Interviewer: One residue stands out on this target, a DUF3305 domain-containing protein from Betaproteobacteria: a tryptophan in a loop, beside a proline. The binder is a small 84-residue protein. What are the two sequences?

Target: MNYSVPMNERPSRTVAVILETAPANNRWEDFQWRLVAAVPDMGGEPRDGLRNASGHQRIFPGLELTLFQDEAEGYYLNASSGEPSVFVTVRFDEATGQPYAFMATLSYNEAARRMDGGERVERVPAWPELAEWLSAWVDVHYKPEPKQRRKPGSFKGKEGRLRERN
Starting binder: QEVVAVDDDDGDVIIVFPGFGSFPLSYDPDTGDISLRTGKHIVVFTIDADDIDEFVKSLKQWYSDDAVRRLERLLERARRRRRR

Co-folded model of the target and the binder:
Amino acid sequence: MNYSVPMNERPSRTVAVILETAPANNRWEDFQWRLVAAVPDMGGEPRDGLRNASGHQRIFPGLELTLFQDEAEGYYLNASSGEPSVFVTVRFDEATGQPYAFMATLSYNEAARRMDGGERVERVPAWPELAEWLSAWVDVHYKPEPKQRRKPGSFKGKEGRLRERN
Amino acid sequence: QEVVAVDDDDGDVIIVFPGFGSFPLSYDPDTGDISLRTGKHIVVFTIDADDIDEFVKSLKQWYSDDAVRRLERLLERARRRRRR
């Protein structure tokens, strides 16, 4: 079997994310914004949500969380952390300056690469059912080894130790 | 999972879905708004008729068929009551 993996065999689920902008005492074009939450997807187009004196929510549905084997370490690091998260790359509309959710990932390593490349990556907690889905996949597709012992400075064995492989 | 509908004295109907997974969810039939509690924030969005099927499909990714069917029935009843 060639290494090529059909795309329809990769698990994928959709979420929506919410960005909130708030009035600030900014002069010219500055406002405060933040990533508020990831929730189950509701479909449709990006749209307005809650609007009150504290801020204005925008909802970005249809973000795919697809699990790729070559990101398995990144998923493991996320799933085994104290707070599994959805990492969202945020970009800004060139015409309006408004923030929007460009993409989301569950891979800590992908998020780190995007940050190293200069992108704005924010995170929000993955709700329990999402975290369970991720953990179940990681348990099947990734083994965090190395519990291997260092190779002793023996390249020749004299003893045996063991078998601690490692 | 229990689902509770609550009428207030002003004639508004609020459907509360306690224990619908990790998101306590309510539906306001007067505005069509759905609210989700996400820890310290409340997220509000409106679901058009065209989006209902997609929302239900998305919830089936995360929740049991039984919980989703109960939600569907309550939304249908609440939408009929507010139609005027």
């Amino acid at each position: 079997m060639n290494y090529s993996v059909p795309m329809n065999e990769r698990p994928s689920r959709t979420v929506a994310v919410i960005l909130e902008t708030a009035p600030a005492n900014n002069r010219w074009e500055d406002f405060q914004w933040r990533l508020v939450a990831a929730v189950p997807d509701m479909g449709g187009e990006p749209r307005d949500g809650l609007r009150n004196a504290s801020g204005h929510q925008r909802i970005f549905p249809g973000l795919e969380l697809t699990l790729f084997q070559d990101e398995a370490e990144g998923y493991y690091l996320n799933a085994s952390s104290g707070e599994p998260s959805v990492f969202v790359t945020v970009r800004f509309d060139e015409a309006t300056g408004q923030p929007y959710a460009f993409m989301a990932t569950l891979s800590y390593n992908e998020a780190a690469r995007r940050m190293d490349g200069g992108e704005r990556v924010e995170r929000v907690p993955a709700w329990p059912e999402l975290a369970e889905w991720l953990s179940a996949w990681v348990d099947v597709h990734y083994k965090p080894e190395p519990k291997q012992r260092r190779k002793p400075g023996s390249f020749k064995g004299k003893e045996g130790r063991l078998r601690e492989r490692n | 999972q229990e689902v509770v509908a609550v009428d207030d004295d002003d004639g508004d109907v609020i459907i509360v879905f306690p224990g619908f997974g990790s998101f306590p969810l309510s539906y306001d039939p007067d505005t069509g708004d759905i609210s989700l509690r996400t820890g310290k924030h409340i997220v509000v969005f409106t679901i058009d008729a065209d989006d209902i099927d997609e929302f239900v499909k998305s919830l089936k990714q995360w929740y049991s068929d039984d919980a989703v069917r109960r939600l569907e029935r309550l939304l249908e009843r609440a939408r009929r009551r507010r139609r005027r």

Designer: That tryptophan is the target's W127. The binder's F23 and W62 both pack against it and the target's P40. Nearby, binder Q61 hydrogen-bonds with the target's R13 and T14, while binder strand residues 41 to 45 cover a greasier patch including the target's I18, L50 and I59. No lab has measured any of this: the structures are computed, and each effect is called from how a structure prediction model scores the interface.

Interviewer: Start with V44Q/D51E. What do those binder residues do beforehand?

Designer: V44, on a strand, packs on the target's L50, and its backbone hydrogen-bonds to Q57. D51, on the helix, only grazes M42, G44 and R47. The mutant is predicted to bind better, so both edits carry forward. Q44 keeps L50 but loses the Q57 bond, E51 still grazes R47, and binder I42 now reaches L50. The contacts don't clearly explain the gain, nor say which edit earns it.

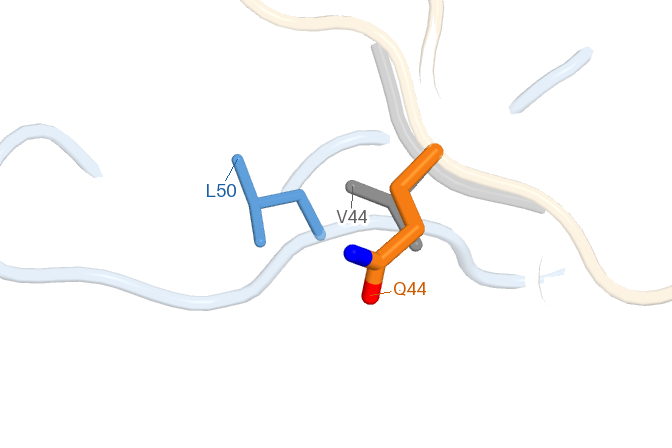
V44Q beside the target's L50, with the old side chain in gray, the new one in orange and the target in blue. Dashes in these pictures mark polar contacts in a single prediction; only those that persist from model to model count as bonds in the text.

Interviewer: Now I42L/Q61E, on that new parent sequence.

Designer: I42 packs on the target's L50, with a backbone hydrogen bond to Q57. Q61 lies against R13 and hydrogen-bonds with both R13 and T14. The modelled interaction gets much weaker, and the parent sequence stays. L42 keeps its contacts. E61 forms a salt bridge with R13 but loses the hydrogen bonds to T14, and binder S22 loses its bond to E129. Probably one charge pair doesn't replace that network, though I42L isn't tested alone.

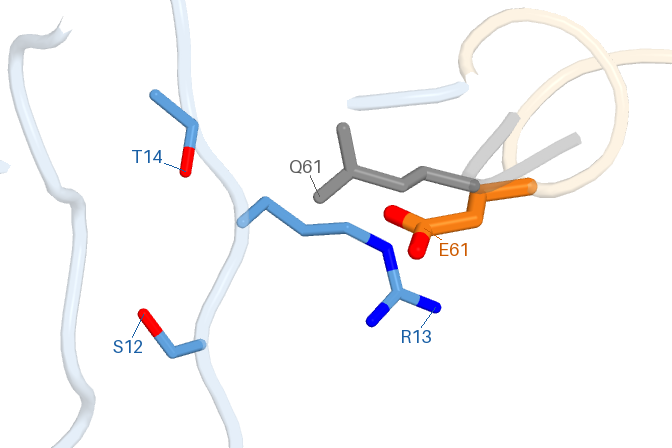
Q61E beside the target's S12, R13 and T14.

Interviewer: What about two prolines, F20P/T46P?

Designer: F20 sits in a loop without steady target contact; T46 makes a backbone hydrogen bond to the target's R47. This mutant is predicted to bind worse and is dropped. P46 keeps that bond and packs on R47, and E51 gains a salt bridge there. But S22 loses P128 and E129, and I42 loses L50. Proline's stiffness may disturb the loops, but the pair can't be separated.

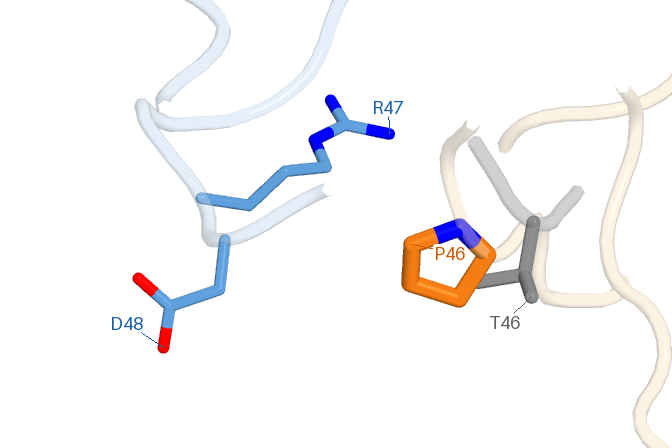
T46P beside the target's R47 and D48.

Interviewer: And G19R/F45M?

Designer: G19 touches nothing steadily, while F45 packs on the target's M42 and I59. Together the edits are predicted to impair binding, so neither is kept. R19 still finds no partner, and M45 holds both of F45's contacts. Other contacts even appear, including an E51 salt bridge to R47. The contact list doesn't explain the loss; a flexible chain may simply fill the spot less well than an aromatic ring.

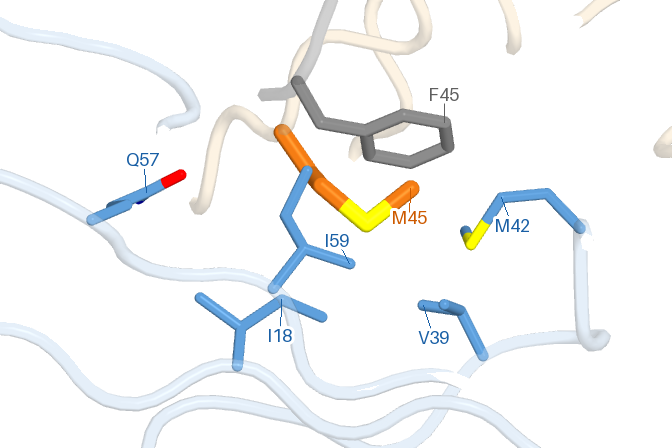
F45M near the target's I18, V39, M42, Q57 and I59, with the old binder laid onto the new pose.

Interviewer: F20P returns here with a different partner: F20P/H41A.

Designer: H41 hydrogen-bonds to the target's R34 and packs on V36. The parent sequence survives again, as the mutant is predicted to bind worse. A41 just grazes V36 and has no polar group to offer R34, a likely part of the cost. S22 also lets go of P128, and I42 of L50, so F20P may contribute.

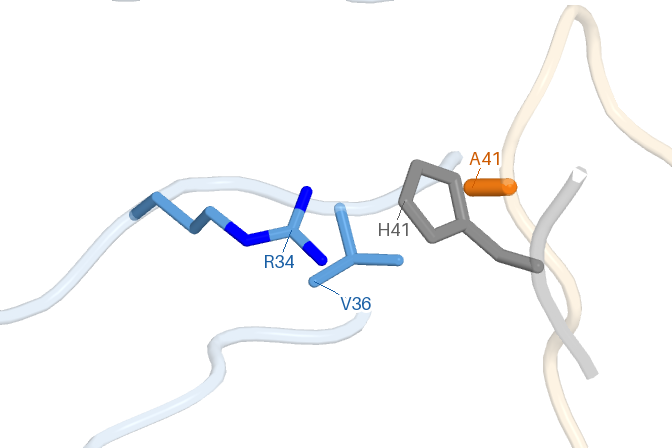
H41A beside the target's R34 and V36.

Interviewer: I42T/F55I changes a strand residue and a helix residue. What does it do?

Designer: I42 packs on the target's L50, and F55 on M42. Predicted binding falls sharply, and the edits are discarded. T42 keeps the backbone bond to Q57 but loses L50, plausibly because threonine is smaller and more polar than isoleucine. I55 still packs on M42, without an aromatic ring. The two effects aren't isolated.

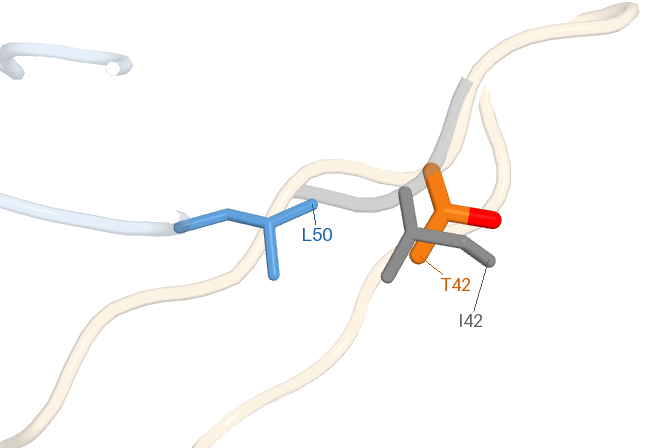
I42T beside the target's L50.

Interviewer: L36M/L59F swaps greasy for greasy. Does the target notice?

Designer: L36 packs on the target's V39, L59 on P40. The modelled interaction gets weaker, so the parent sequence holds. Yet M36 keeps V39, and F59 keeps P40 while adding D41 and M42. The contacts don't explain this one: more of them doesn't mean a better prediction.

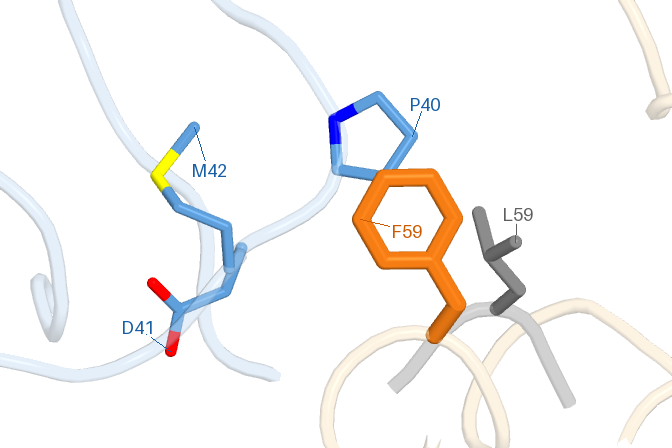
L59F beside the target's P40, D41 and M42.

Interviewer: Then V43A/I47M.

Designer: V43 packs on the target's I18; I47 barely meets M42. The mutant is predicted to bind worse and goes no further. A43 still reaches I18 and M47 now packs on M42, but S22 loses its hydrogen bond to E129 and T46 its bond to R47. Alanine's smaller greasy surface at 43 may be part of it.

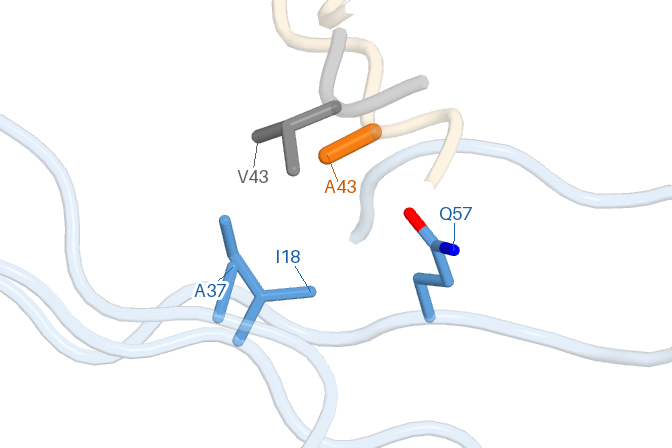
V43A beside the target's I18, A37 and Q57.

Interviewer: S22N/E51K touches two polar spots. What is there first?

Designer: S22 packs on the target's P128 and hydrogen-bonds to E129, while E51 sits lightly against R47. The pair is predicted to impair binding, and the parent sequence is unchanged. N22 and K51 both end up without steady contacts. Lysine probably suits 51 poorly, since it brings positive charge towards the positive R47.

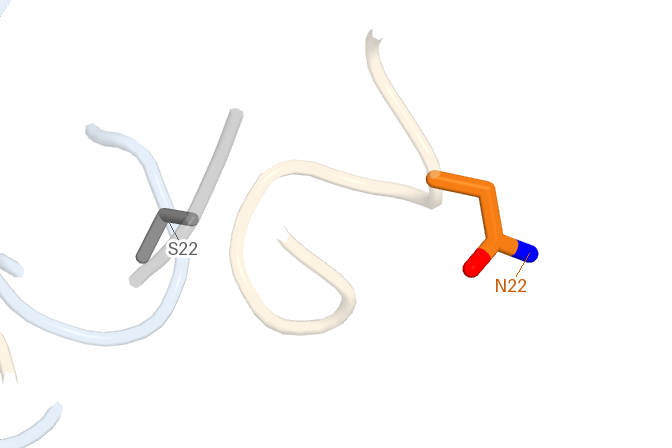
S22N, with the old binder laid onto the new pose and no target residue close enough to draw.

Interviewer: Q44W/F55Y/Y63I?

Designer: Before the change, Q44 packs on the target's L50, F55 on M42 and Y63 on E129. Predicted binding gets far worse, and all three edits are rejected. The model can't place this mutant confidently, so its new contacts can't be read. Tryptophan's bulk at 44 is one possible culprit among three.

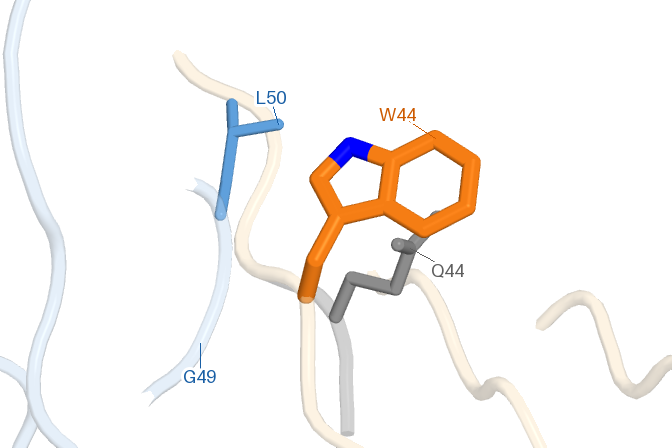
Q44W beside the target's G49 and L50.

Interviewer: S22M/V43S revisits two positions.

Designer: S22 holds P128 and E129 on the target, and V43 holds I18. This version is predicted to bind worse, leaving the parent sequence in place. M22 finds nothing steady. S43 swaps I18 for a hydrogen bond to Q57, while I42 loses both L50 and its own bond to Q57. Polar serine is likely a poor match for greasy I18, even though F45 now reaches it.

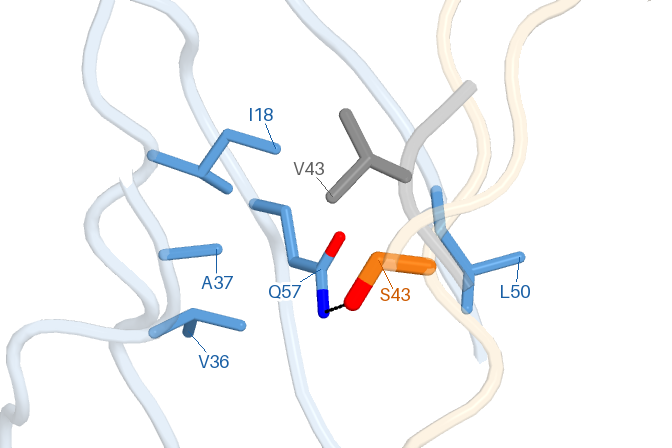
V43S beside the target's I18, V36, A37, L50 and Q57.

Interviewer: How does F45M/F55A/Q61K fare?

Designer: F45 covers the target's M42 and I59, F55 also packs on M42, and Q61 bonds with R13 and T14. The modelled interaction collapses to much weaker, and nothing is kept. There is no trustworthy pose to read. K61 would put positive charge near R13, a plausible problem, but two aromatic rings vanish as well.

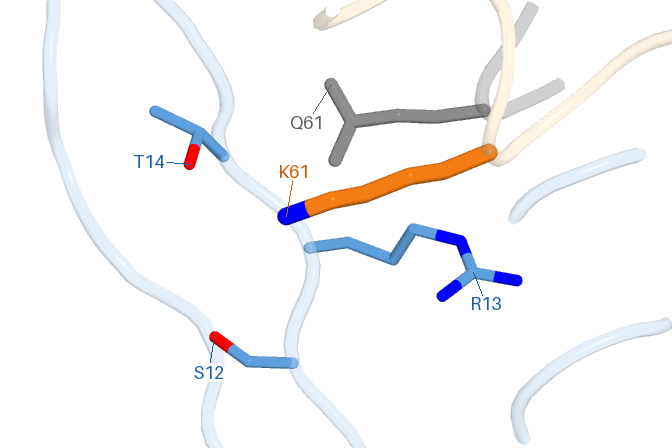
Q61K beside the target's S12, R13 and T14.

Interviewer: G19R/D30R/A49D?

Designer: None of the three old residues has steady target contact. The mutant is predicted to bind better and becomes the parent sequence, carrying all three edits. The new residues don't touch the target either. Elsewhere, E51 gains a salt bridge with R47 and E54 packs on G43, while I42 loses L50. The contacts don't show how the edits produce this, or which matters.

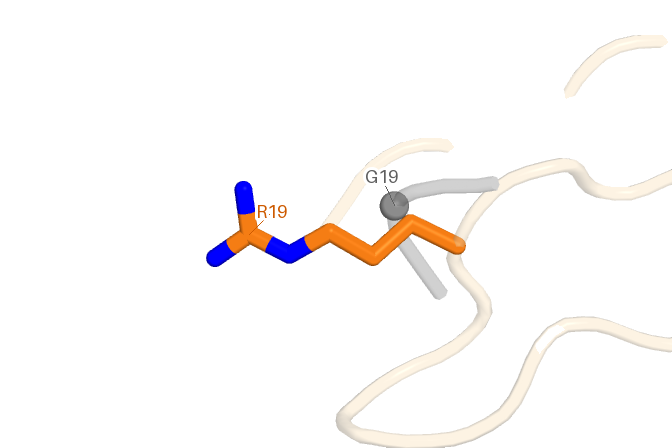
G19R, with no target residue close enough to draw.

Interviewer: On that parent sequence, F45H/Q61R.

Designer: F45 still packs on the target's M42 and I59, and Q61 still bonds with R13 and T14. Binding is predicted to be far worse, so the edits are dropped. H45 loses its steady contacts. R61 hydrogen-bonds to the backbone of S12 but sits near R13, where like charges should repel. S22 also loses P128 and E129.

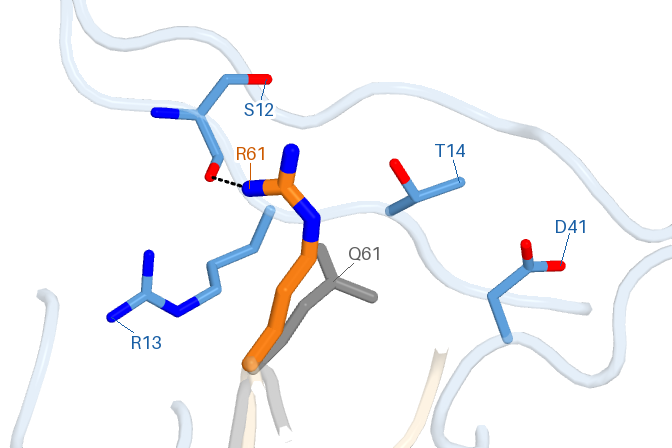
Q61R beside the target's S12, R13, T14 and D41.

Interviewer: Back to the tryptophan: F23Y/E54F/F55H.

Designer: F23 packs on the target's V39, P40 and W127, E54 on G43, and F55 on M42. The prediction drops steeply, and the parent sequence stays. Without a confident pose, nothing can be said about new contacts. F23Y is a mild change, but the other two replace a charge and a greasy ring, so blame can't be assigned.

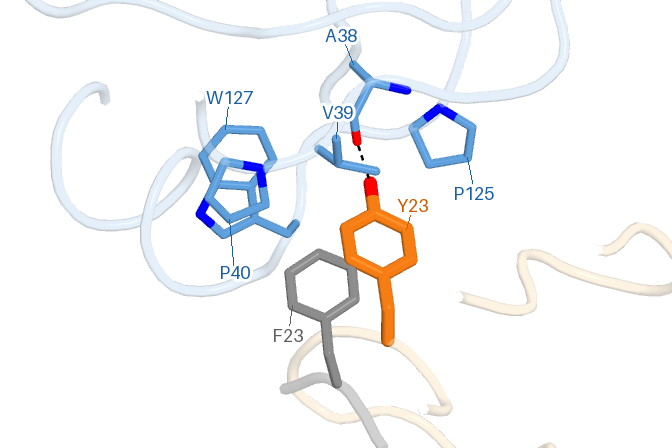
F23Y beside the target's A38, V39, P40, P125 and W127.

Interviewer: And F23P/S64P?

Designer: F23 has the contacts just described; S64 has none that are steady. This mutant is predicted to improve binding, and both edits are kept. P23 gives up V39 but holds P40 and W127, where its greasy ring plausibly still fits. T38 shifts from A37 to V39, V43 adds I59, and S58 adds M42. S22 loses P128 but keeps a hydrogen bond to E129. S64P's share is unknown.

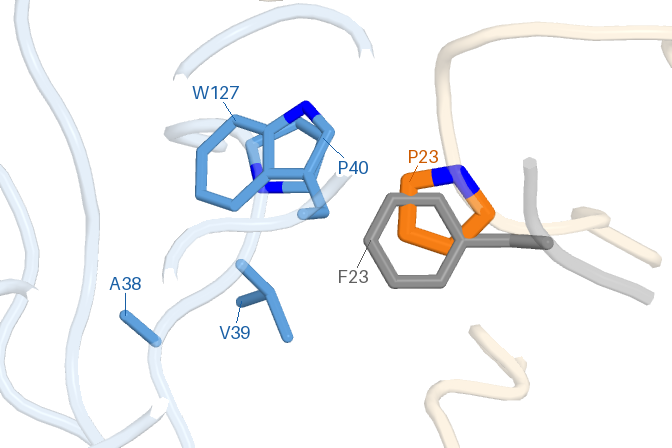
F23P beside the target's A38, V39, P40 and W127.

Interviewer: Which sequence ends up best?

Designer: This one, with V44Q/D51E/G19R/D30R/A49D/F23P/S64P. It is predicted to bind far better than the start, in a confident pose.

Final binder: QEVVAVDDDDGDVIIVFPRFGSPPLSYDPRTGDISLRTGKHIVQFTIDDDEIDEFVKSLKQWYPDDAVRRLERLLERARRRRRR

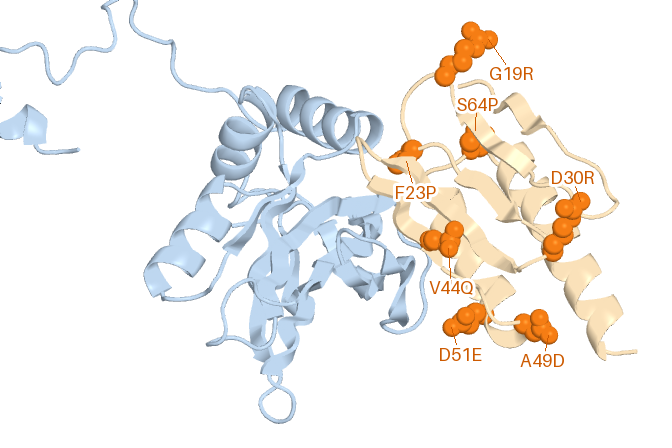
The whole final complex, with the target in pale blue, the binder in pale orange and the side chains that differ from the start as orange spheres.

Interviewer: So what does this target want from a binder?

Designer: The predictions favor a neutral, hydrogen-bonding Q61 facing R13 and T14: E, K and R there all appear in much weaker mutants, though never alone. Beside it, W62 spans R13, P40 and W127 and is never varied. Greasy side chains suit 42 and 43, against L50 and I18, and aromatic rings suit 45 and 55, near M42. At 23, proline can serve against P40 and W127. Small, polar S22 suits E129, H41 suits V36, and an acid at 51 suits R47.

What to avoid is positive charge facing R13 or R47, and shrinking or polar swaps on the greasy strand. Those lessons stay tentative, because every edit is tested in company. Two of the improvements also include edits that never touch the target, so contacts alone don't decide the prediction.